How does an antibody grip a surface where exposed hydrophobic side chains lie among histidines, charged groups and the backbone of strands and loops? It has to cover the nonpolar parts closely without leaving polar groups stripped of water and short of partners. That is the problem posed here by an ADP-ribosyl-(dinitrogen reductase) hydrolase from Gammaproteobacteria, or possibly one domain of it.

Target sequence: MLEITDKIREKLKNKHNVSENMVREAFANRQGCFLKDQREKHGTIPPTHWFVSETDNGIKLKVCFIHLDGVFYIKTAYRANLSEQRIYEKYGS

Starting antibody Fv: VH: QVQLVQSGAEVKKPGSSVKVSCKASGGTLYPYLVSWVRQAPGQGLEWMGGIVQIVDTTNYAQKFQGRVTITADESTSTAYMELSSLRSEDTAVYYCARTILIKENPYSSRFSGMAIWGQGTTVTVSS VL: QSALTQPASVSASPGQSITISCTGTSSNIGGYDEVSWYQQHPGKAPKLLIFDVSKRPSGVSHRFSGSKSGNTASLTISGLQAEDEADYYCASKAGVFVPVFGTGTKVTVL

Backbone model:
């Protein structure tokens, strides 16, 4: 189950120009594994994970989430830069 | 290790509100489910609601929906429970509790039992 | 959610074993493997004894054990001691981030 709160939905729309449907498409089209976000600020927080996948229109989207109690909670999502795409190809495939 | 310290006892009149605080020392509340549980004199434990700050989610028991508000402040490691429109039957000890956070696999976690409890806050509602 | 049903009281002599039942529905005990048990002495906050049906937190005596079958969970206290005289509550997951408590059981050591 995937959850995008109103706060995150507004952040994705206003800051990244990413719709809820783009995130759902990226999840559905994912072919790689989940990678741990090594940049996490809080040492005791359940770790944030991420992947890179394509929307149905071929946009390469980086999606960051916390999986908690059986639910994927979206933290952020945005168009992956070339560096992020290369990292994911190397470690996520 | 981690302790939850609650605000002091309160005496309230019917129709008023009470706000109880729950501060973590020696740890954090941010990634955990923090629940509020009350116990009327001679009665059992009753879950009122809870908050998970890291995913910006609150849930309330249906009995208290509309009267209870649960909030938290990450910067002070403090959770709050406010109960409005108080009645004499709201006389109880109010507890906060923090759950166990269990890592199930590399990317997945869940909550389990309430391992850390505050000392309780007695709220007395008398006319 | 209705409270989980527990017997109001159970008593036994020191050294004996007792079992406390906790009955719910398929929407809580029957649907999740997330049952916890709490001990509460008079005037004190509850203490977690068992989580995830049968697991003991560090520092909890092996005399406490938990199990479930269908919609009923059970706590067993073996080798009953005077300090075990207390109120005992079960709780079960009933939804995402939502638990429900049982009605409570007073244990008396004779």
């Amino acid at each position: 189950m995937l959850e995008i709160t109103d706060k995150i939905r507004e952040k994705l729309k206003n800051k990244h120009n990413v719709s809820e449907n783009m995130v759902r498409e990226a999840f559905a089209n994912r072919q790689g594994c989940f990678l741990k976000d090594q940049r996490e600020k809080h040492g005791t927080i359940p770790p944030t994970h991420w992947f890179v996948s394509e929307t149905d229109n071929g946009i390469k989207l980086k999606v960051c989430f916390i999986h908690l109690d059986g639910v994927f909670y979206i933290k952020t999502a945005y168009r992956a830069n070339l560096s992020e795409q290369r990292i994911y190809e190397k470690y996520g495939s | 290790q981690v302790q939850l310290v609650q605000s002091g006892a309160e005496v309230k009149k019917p129709g008023s509100s009470v706000k109880v605080s729950c501060k973590a020392s020696g740890g954090t509340l941010y990634p955990y489910l923090v629940s509020w549980v009350r116990q009327a004199p001679g009665q059992g434990l009753e879950w009122m609601g809870g908050i998970v700050q890291i995913v910006d989610t609150t849930n309330y028991a249906q009995k208290f929906q509309g009267r209870v508000t649960i909030t938290a402040d990450e910067s002070t490691s403090t959770a709050y429970m406010e109960l409005s429109s108080l009645r004499s039957e709201d006389t109880a000890v109010y507890y906060c509790a923090r759950t166990i956070l269990i890592k199930e696999n590399p990317y997945s976690s869940r909550f389990s039992g309430m391992a850390i409890w505050g000392q309780g806050t007695t709220v007395t509602v008398s006319s | 959610q209705s409270a989980l049903t527990q017997p109001a009281s159970v008593s036994a002599s020191p050294g004996q074993s007792i079992t406390i039942s906790c009955t719910g529905t398929s929407s809580n005990i029957g649907g999740y493997d997330e049952v916890s048990w709490y001990q509460q002495h008079p005037g004190k906050a509850p203490k977690l004894l068992i989580f995830d049906v049968s697991k003991r937190p560090s520092g909890v005596s092996h005399r406490f054990s938990g199990s479930k079958s269908g919609n009923t969970a059970s706590l067993t206290i073996s080798g009953l001691q005077a300090e075990d005289e207390a109120d005992y509550y079960c709780a079960s997951k009933a939804g995402v981030f939502v638990p429900v408590f049982g009605t409570g059981t007073k244990v008396t050591v004779l």

Every structure and binding effect described here is a computational prediction, not a measurement. Residues are numbered sequentially along each chain, without an antibody numbering scheme. Each mutant is built on and compared with the template, the best design so far.

At the outset, heavy-chain CDR-H3 runs along target H67, L68 and D69 and reaches target F34 and H49. CDR-H2 meets target I66, L68, Y73 and K75, while light-chain CDR-L3 sits around target D69 and V71.

## Mutant 1: heavy-chain L101I/K103Q/Y107V

All three mutations fall in CDR-H3. L101 grazes target P46 and L68, K103 has no stable partner, and Y107 lies against target F34, H49, H67 and F72. The mutant outperforms the starting design in silico and becomes the template.

V107 keeps target F34 and H49 but trades H67 and F72 for F65. I101 settles on target I45, which heavy-chain P31 stops packing against, and Q103 brushes target I45 and P47. A closer nonpolar fit may explain the gain, though the credit cannot be divided among the three.

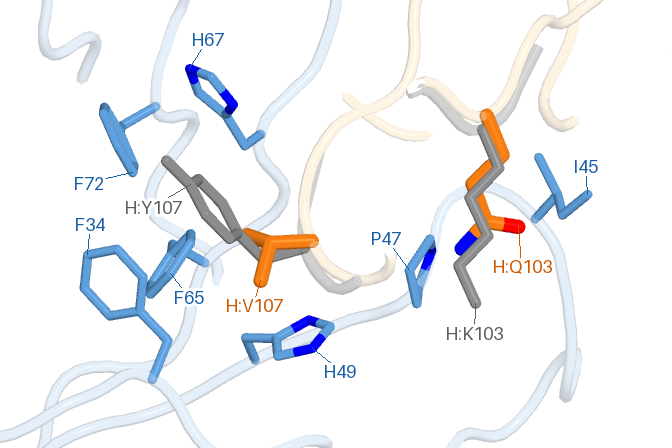
Heavy-chain Y107V and K103Q near target F34, I45, P47, H49 and F65, with old side chains gray, new ones orange and target residues blue. These views use one predicted model apiece and draw its polar contacts as dashes; the text goes by what most predictions agree on, which may be fewer bonds.

## Mutant 2: heavy-chain S109F/F111N, light-chain F97Y

Heavy-chain S109 touches target P46 and forms backbone hydrogen bonds with target H67 and D69. Heavy-chain F111 and light-chain F97 both cover target L68 and bond to D69 through backbone, and F97 also rests on target D69 and Y73. Predicted binding is essentially unchanged, so the template stays.

F109 keeps the backbone pairing and adds target P47. N111 and Y97 hydrogen-bond to target D69, and Y97 to Y73, but both leave L68, and CDR-H2 loses contacts too. The gains and losses plausibly cancel.

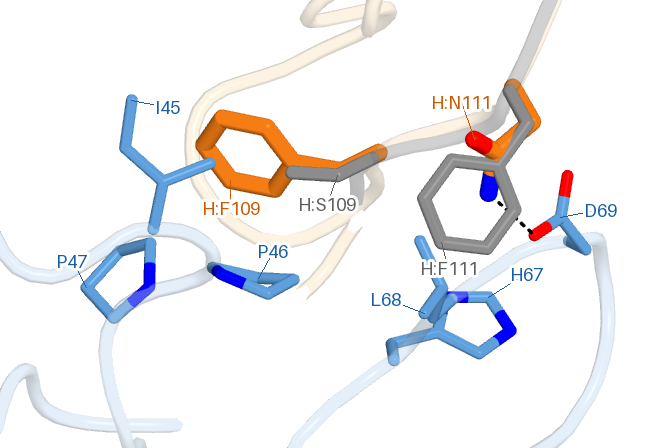
Heavy-chain S109F and F111N beside target P46, P47, H67, L68 and D69.

## Mutant 3: heavy-chain S109P

Here S109, with its backbone bonds to target H67 and D69, changes alone. The mutation is predicted to impair binding severely and is dropped.

P109 keeps the bond to target D69 but loses the one to H67, and heavy-chain V107 comes away from target F34, H49 and F65. Proline has no amide hydrogen to donate and restricts backbone geometry, which probably disrupts the pairing. Phenylalanine, which has that hydrogen, preserves both bonds in mutant 2.

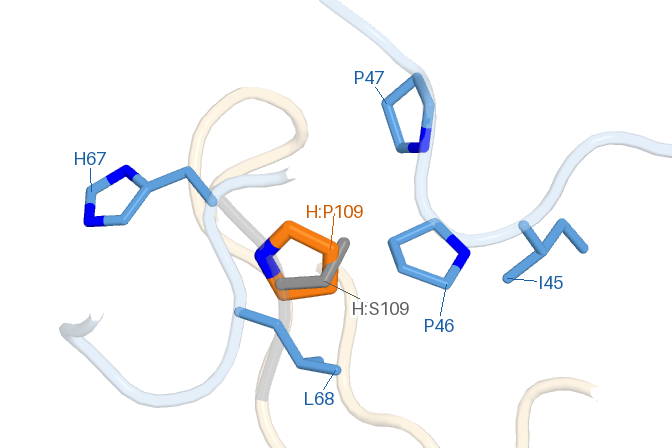
Heavy-chain S109P next to target P46, H67 and L68.

## Mutant 4: light-chain P99W

P99, in CDR-L3, makes no lasting contact with the target. Replacing it is expected to enhance affinity, and this mutant becomes the template.

W99 has no steady target contact either, so direct packing does not explain the result. Light-chain E34 no longer sits close to the like-charged target D69, which hints at an indirect easing of repulsion.

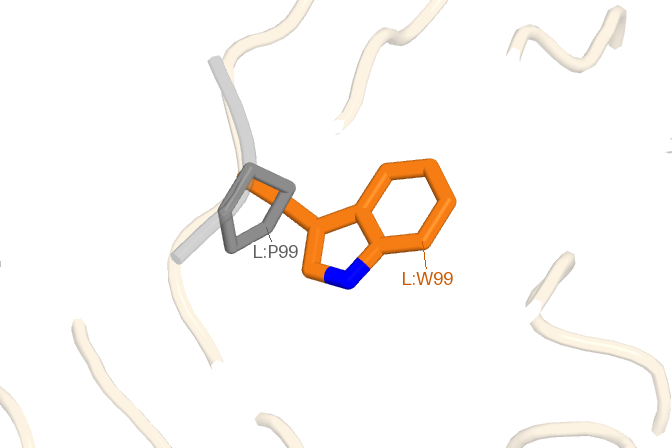
Light-chain P99W, with no target residue near enough to be drawn.

## Mutant 5: heavy-chain I101R/P106D/F111W

I101 rests on target I45, P106 skims target P47 and H49, and F111 covers target L68 with its backbone bonded to D69. This combination underperforms the template by a wide margin in silico.

The new residues do find partners: R101 bonds to the target T44 backbone and lies along T44 to P46, the D106 backbone bonds to target H49, and W111 covers target L68 and D69. However, heavy-chain R110 leaves target D69, light-chain F97 leaves L68, and light-chain E34 is again near D69. Desolvating the new charges may also cost more than the bonds repay.

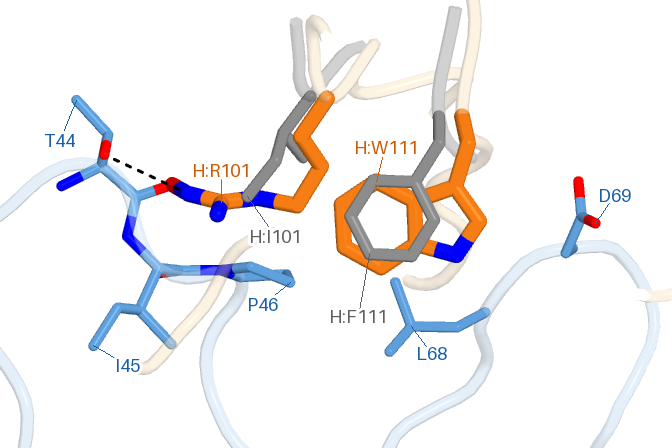
Heavy-chain I101R and F111W with target T44, I45, P46, L68 and D69.

## Mutant 6: heavy-chain V107F

V107 nestles against target F34, H49 and F65. Phenylalanine here is expected to hurt binding, and valine stays.

F107 touches target F34, H49, H67 and F72, as the original tyrosine does, and misses F65. Since both valine and phenylalanine are nonpolar, shape is the likely distinction: a compact branched group seems to fit where a ring does not.

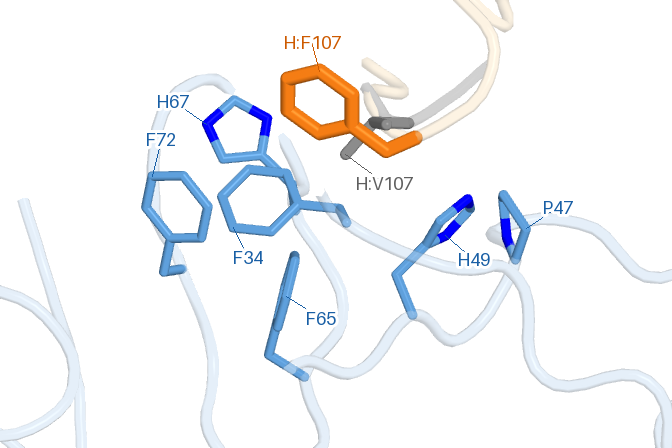
Heavy-chain V107F among target F34, H49, F65, H67 and F72.

## Mutant 7: heavy-chain P31Y/I54F/V107S

P31 in CDR-H1 lightly touches target I45 and P46. I54 in CDR-H2 packs against target P46 and I66, its backbone bonded to K75, and V107 sits on target F34, H49 and F65. Together the mutations are expected to reduce affinity sharply, and none is kept.

Y31 gains target I45 and F54 preserves the isoleucine's contacts. S107 retains only target H49, and heavy-chain S108 loses its hydrogen bond to target H67. Serine's poor coverage of the aromatic patch is a reasonable suspect, though it is not tested alone.

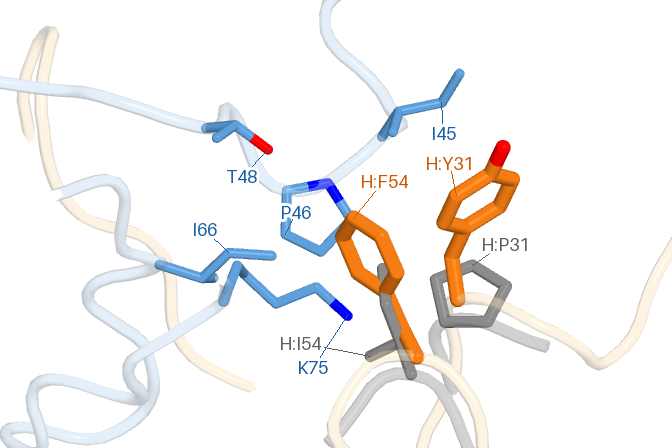
Heavy-chain I54F and P31Y near target I45, P46, I66 and K75.

## Mutant 8: heavy-chain P106V

P106 has only glancing contact with target P47 and H49. The valine mutant underperforms in silico, leaving the template in place.

V106 makes the same faint contacts, so these offer no explanation. Proline may matter because its ring holds this part of CDR-H3 in shape.

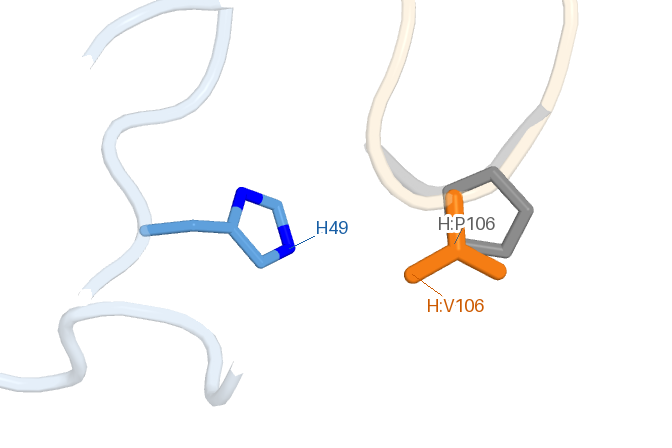
Heavy-chain P106V beside target H49.

## Mutant 9: heavy-chain P31N

P31, at the fringe of target I45 and P46, now changes by itself. Asparagine is predicted to improve binding and is carried into the template.

N31 hydrogen-bonds to the backbone of target I45, and heavy-chain I101 extends its packing to target P46. A small neutral amide probably suits this loop by satisfying an exposed backbone group while leaving room for nonpolar contact alongside.

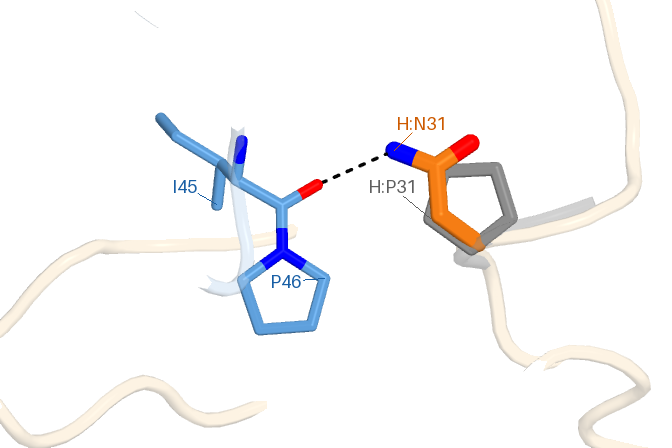
Heavy-chain P31N with target I45 and P46.

## Mutant 10: heavy-chain V107D

Aspartate replaces the valine that contacts target F34, H49 and F65. A large drop in affinity is predicted, and the mutation is discarded.

D107 stays against target F34 and H49 but loses F65, and the bond from heavy-chain S108 to target H67 disappears. Aspartate is close to valine in size, so the likely penalty comes from pressing a carboxylate against an aromatic surface with no salt bridge to compensate.

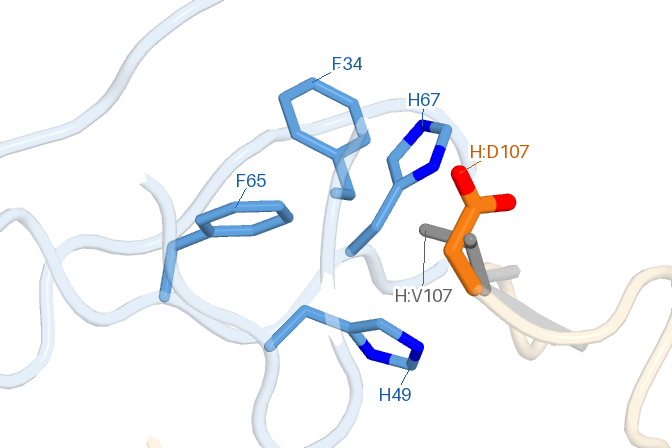
Heavy-chain V107D near target F34, H49, F65 and H67.

## Mutant 11: heavy-chain N31K/Q103K/V107Y

Positions 103 and 107 revert to their starting residues, and position 31 becomes lysine. In the template, N31 bonds to the target I45 backbone, Q103 rests on target P47, and V107 meets target F34, H49 and F65. The set is expected to hurt binding badly, and the template is retained.

K31 touches target P46 without the hydrogen bond, K103 only brushes target I45, and Y107 again takes target H67 and F72 in place of F65. Each of these losses could contribute.

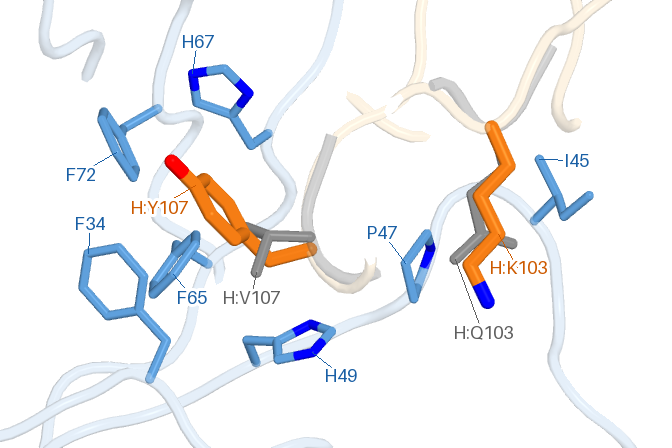
Heavy-chain V107Y and Q103K with target F34, I45, P47, H49, F65, H67 and F72.

## Mutant 12: heavy-chain V107Q

A neutral amide now takes valine's place against target F34, H49 and F65. The mutant underperforms the template in silico and is set aside.

Q107 holds target F34 and H49 but not F65. Its penalty is milder than aspartate's, consistent with an uncharged polar group being easier to bury. Of all the residues tried here, only valine packs against target F65.

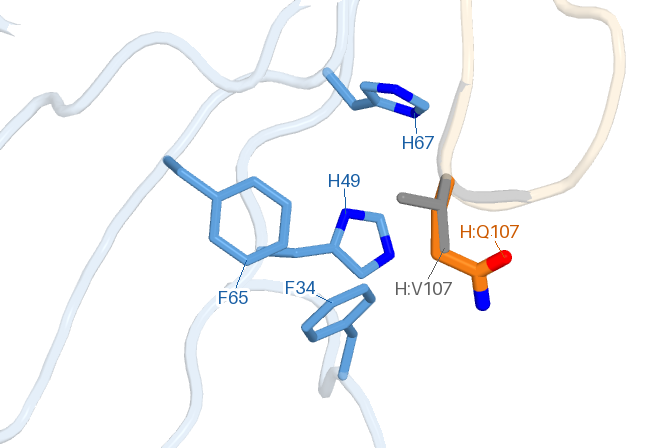
Heavy-chain V107Q beside target F34, H49, F65 and H67.

## Mutant 13: heavy-chain T57G/S108V/R110I

T57 lies at the edge of target T5 and Y73, S108 touches and hydrogen-bonds to target H67, and R110 lies against target D69. These mutations are predicted to impair binding, so none is adopted.

G57 has no steady contact, V108 touches target H67 without the bond, and I110 hardly reaches target D69. Heavy-chain I54 and V55 also lose contacts with target P46, K75 and L68. The cost could come from removing polar partners, from a looser CDR-H2, or from both.

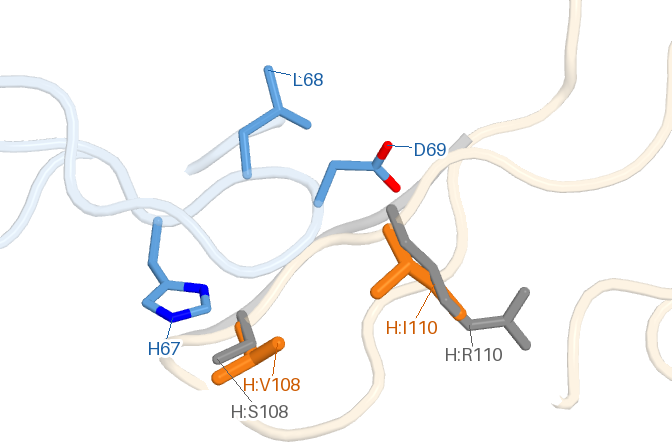
Heavy-chain S108V and R110I with target H67, L68 and D69.

## Mutant 14: heavy-chain F111Y

F111 covers target L68 and bonds to D69 through its backbone. Adding a hydroxyl makes no appreciable difference in silico, and phenylalanine remains.

Y111 reproduces both contacts. The hydroxyl finds no target partner and apparently causes no trouble.

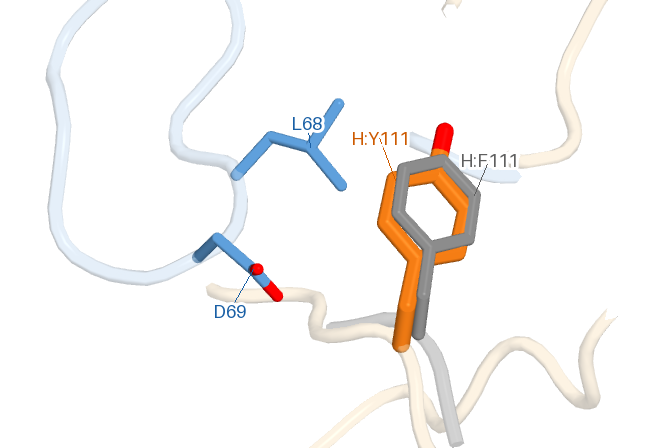
Heavy-chain F111Y next to target L68 and D69.

## Mutant 15: heavy-chain T57R

T57 only skirts target T5 and Y73. Arginine is expected neither to help nor to hurt, and the template is unchanged.

R57 forms a salt bridge with target E3. At the rim of an interface, such a pair may barely repay the cost of displacing water and immobilizing a long side chain.

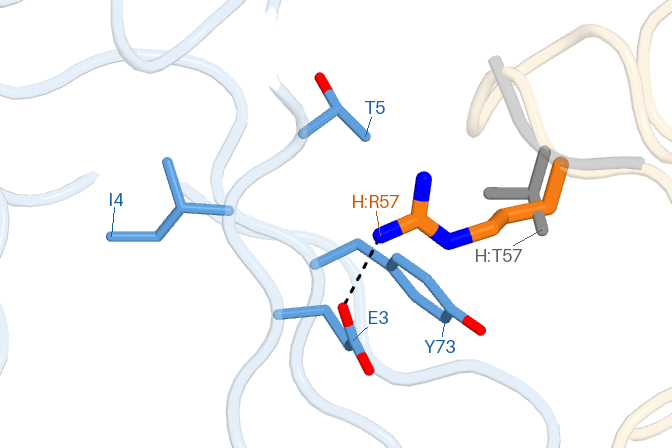
Heavy-chain T57R near target E3, T5 and Y73.

## Mutant 16: light-chain F97V

F97 spreads over target L68, D69 and Y73. The valine mutant performs about as well in silico and does not displace the template.

V97 keeps just a slight touch on target D69. The contacts do not explain why so much packing can go without penalty, but the ring appears to contribute little overall.

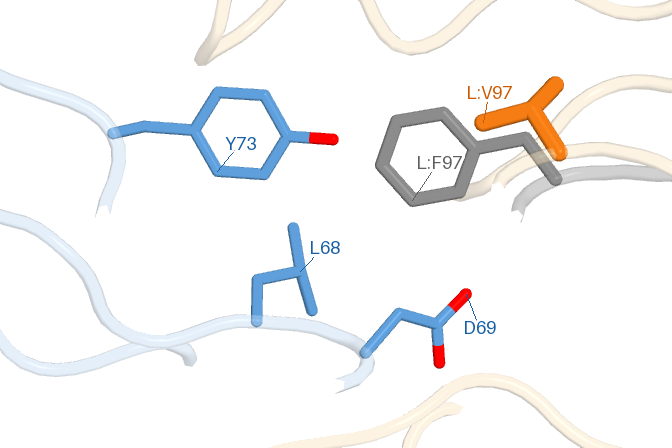
Light-chain F97V with target L68, D69 and Y73.

## Mutant 17: heavy-chain P106G, light-chain V96L/F97L

In the current template, heavy-chain P106 bonds through its backbone to target H49. Light-chain V96 rests on target V71, and F97 on target L68, D69 and Y73. The combination is expected to reduce affinity and is not kept.

G106 loses the bond, L96 retains target V71, and L97 only grazes target D69. Heavy-chain S108 also stops packing against target H67. Because shrinking light-chain F97 is tolerated in mutant 16, added flexibility at heavy-chain 106 is a plausible cause, though this mutant cannot isolate it.

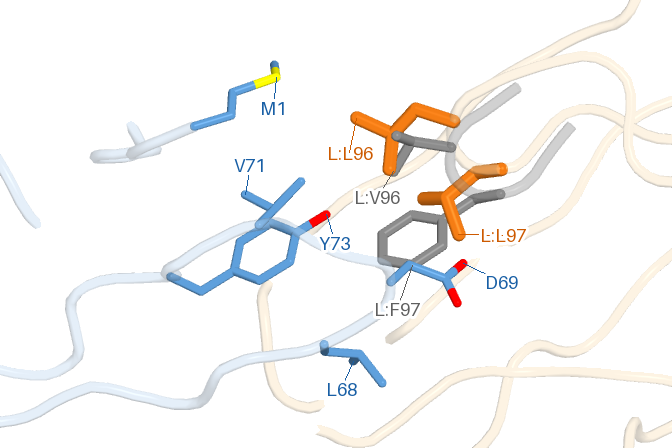
Light-chain V96L and F97L beside target L68, D69, V71 and Y73.

## What this target wants

The best design is mutant 9, which carries heavy-chain P31N/L101I/K103Q/Y107V and light-chain P99W. It far outperforms the starting antibody in silico, and its interface is modelled with confidence.

Final antibody Fv: VH: QVQLVQSGAEVKKPGSSVKVSCKASGGTLYNYLVSWVRQAPGQGLEWMGGIVQIVDTTNYAQKFQGRVTITADESTSTAYMELSSLRSEDTAVYYCARTIIIQENPVSSRFSGMAIWGQGTTVTVSS VL: QSALTQPASVSASPGQSITISCTGTSSNIGGYDEVSWYQQHPGKAPKLLIFDVSKRPSGVSHRFSGSKSGNTASLTISGLQAEDEADYYCASKAGVFVWVFGTGTKVTVL

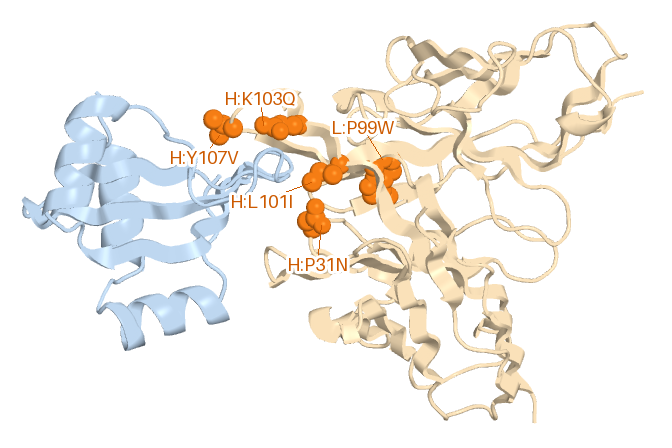
The final complex, with the target pale blue, the antibody pale orange and the side chains that differ from the start as orange spheres.

The predictions favor an interface centered on heavy-chain 106 to 111. They prefer proline at 106 and a compact, branched, nonpolar side chain at 107, where valine fits target F34, H49 and F65. Position 109 appears to need a backbone able to pair with target H67 and D69. The best design also keeps heavy-chain S108 bonded to target H67 and R110 against D69, and either phenylalanine or tyrosine at 111 serves to cover target L68.

Along the target loop from I45 to P47, the favored arrangement is a small hydrogen-bonding amide at heavy-chain 31, with I101 and Q103 packing nearby. Heavy-chain I54 and V55 supply nonpolar contact with target P46, I66, L68 and Y73, and light-chain K93 forms a salt bridge with target D69. Tryptophan is favored over proline at light-chain 99, apparently indirectly, while heavy-chain 57 and light-chain 97 allow some latitude.

The predictions argue against proline at heavy-chain 109, against giving up proline at 106, and against aromatic, polar or especially acidic side chains at 107. They give no automatic reward for an extra salt bridge or hydrogen bond, favoring instead changes that fit closely and leave the CDR-H3 backbone pairing intact.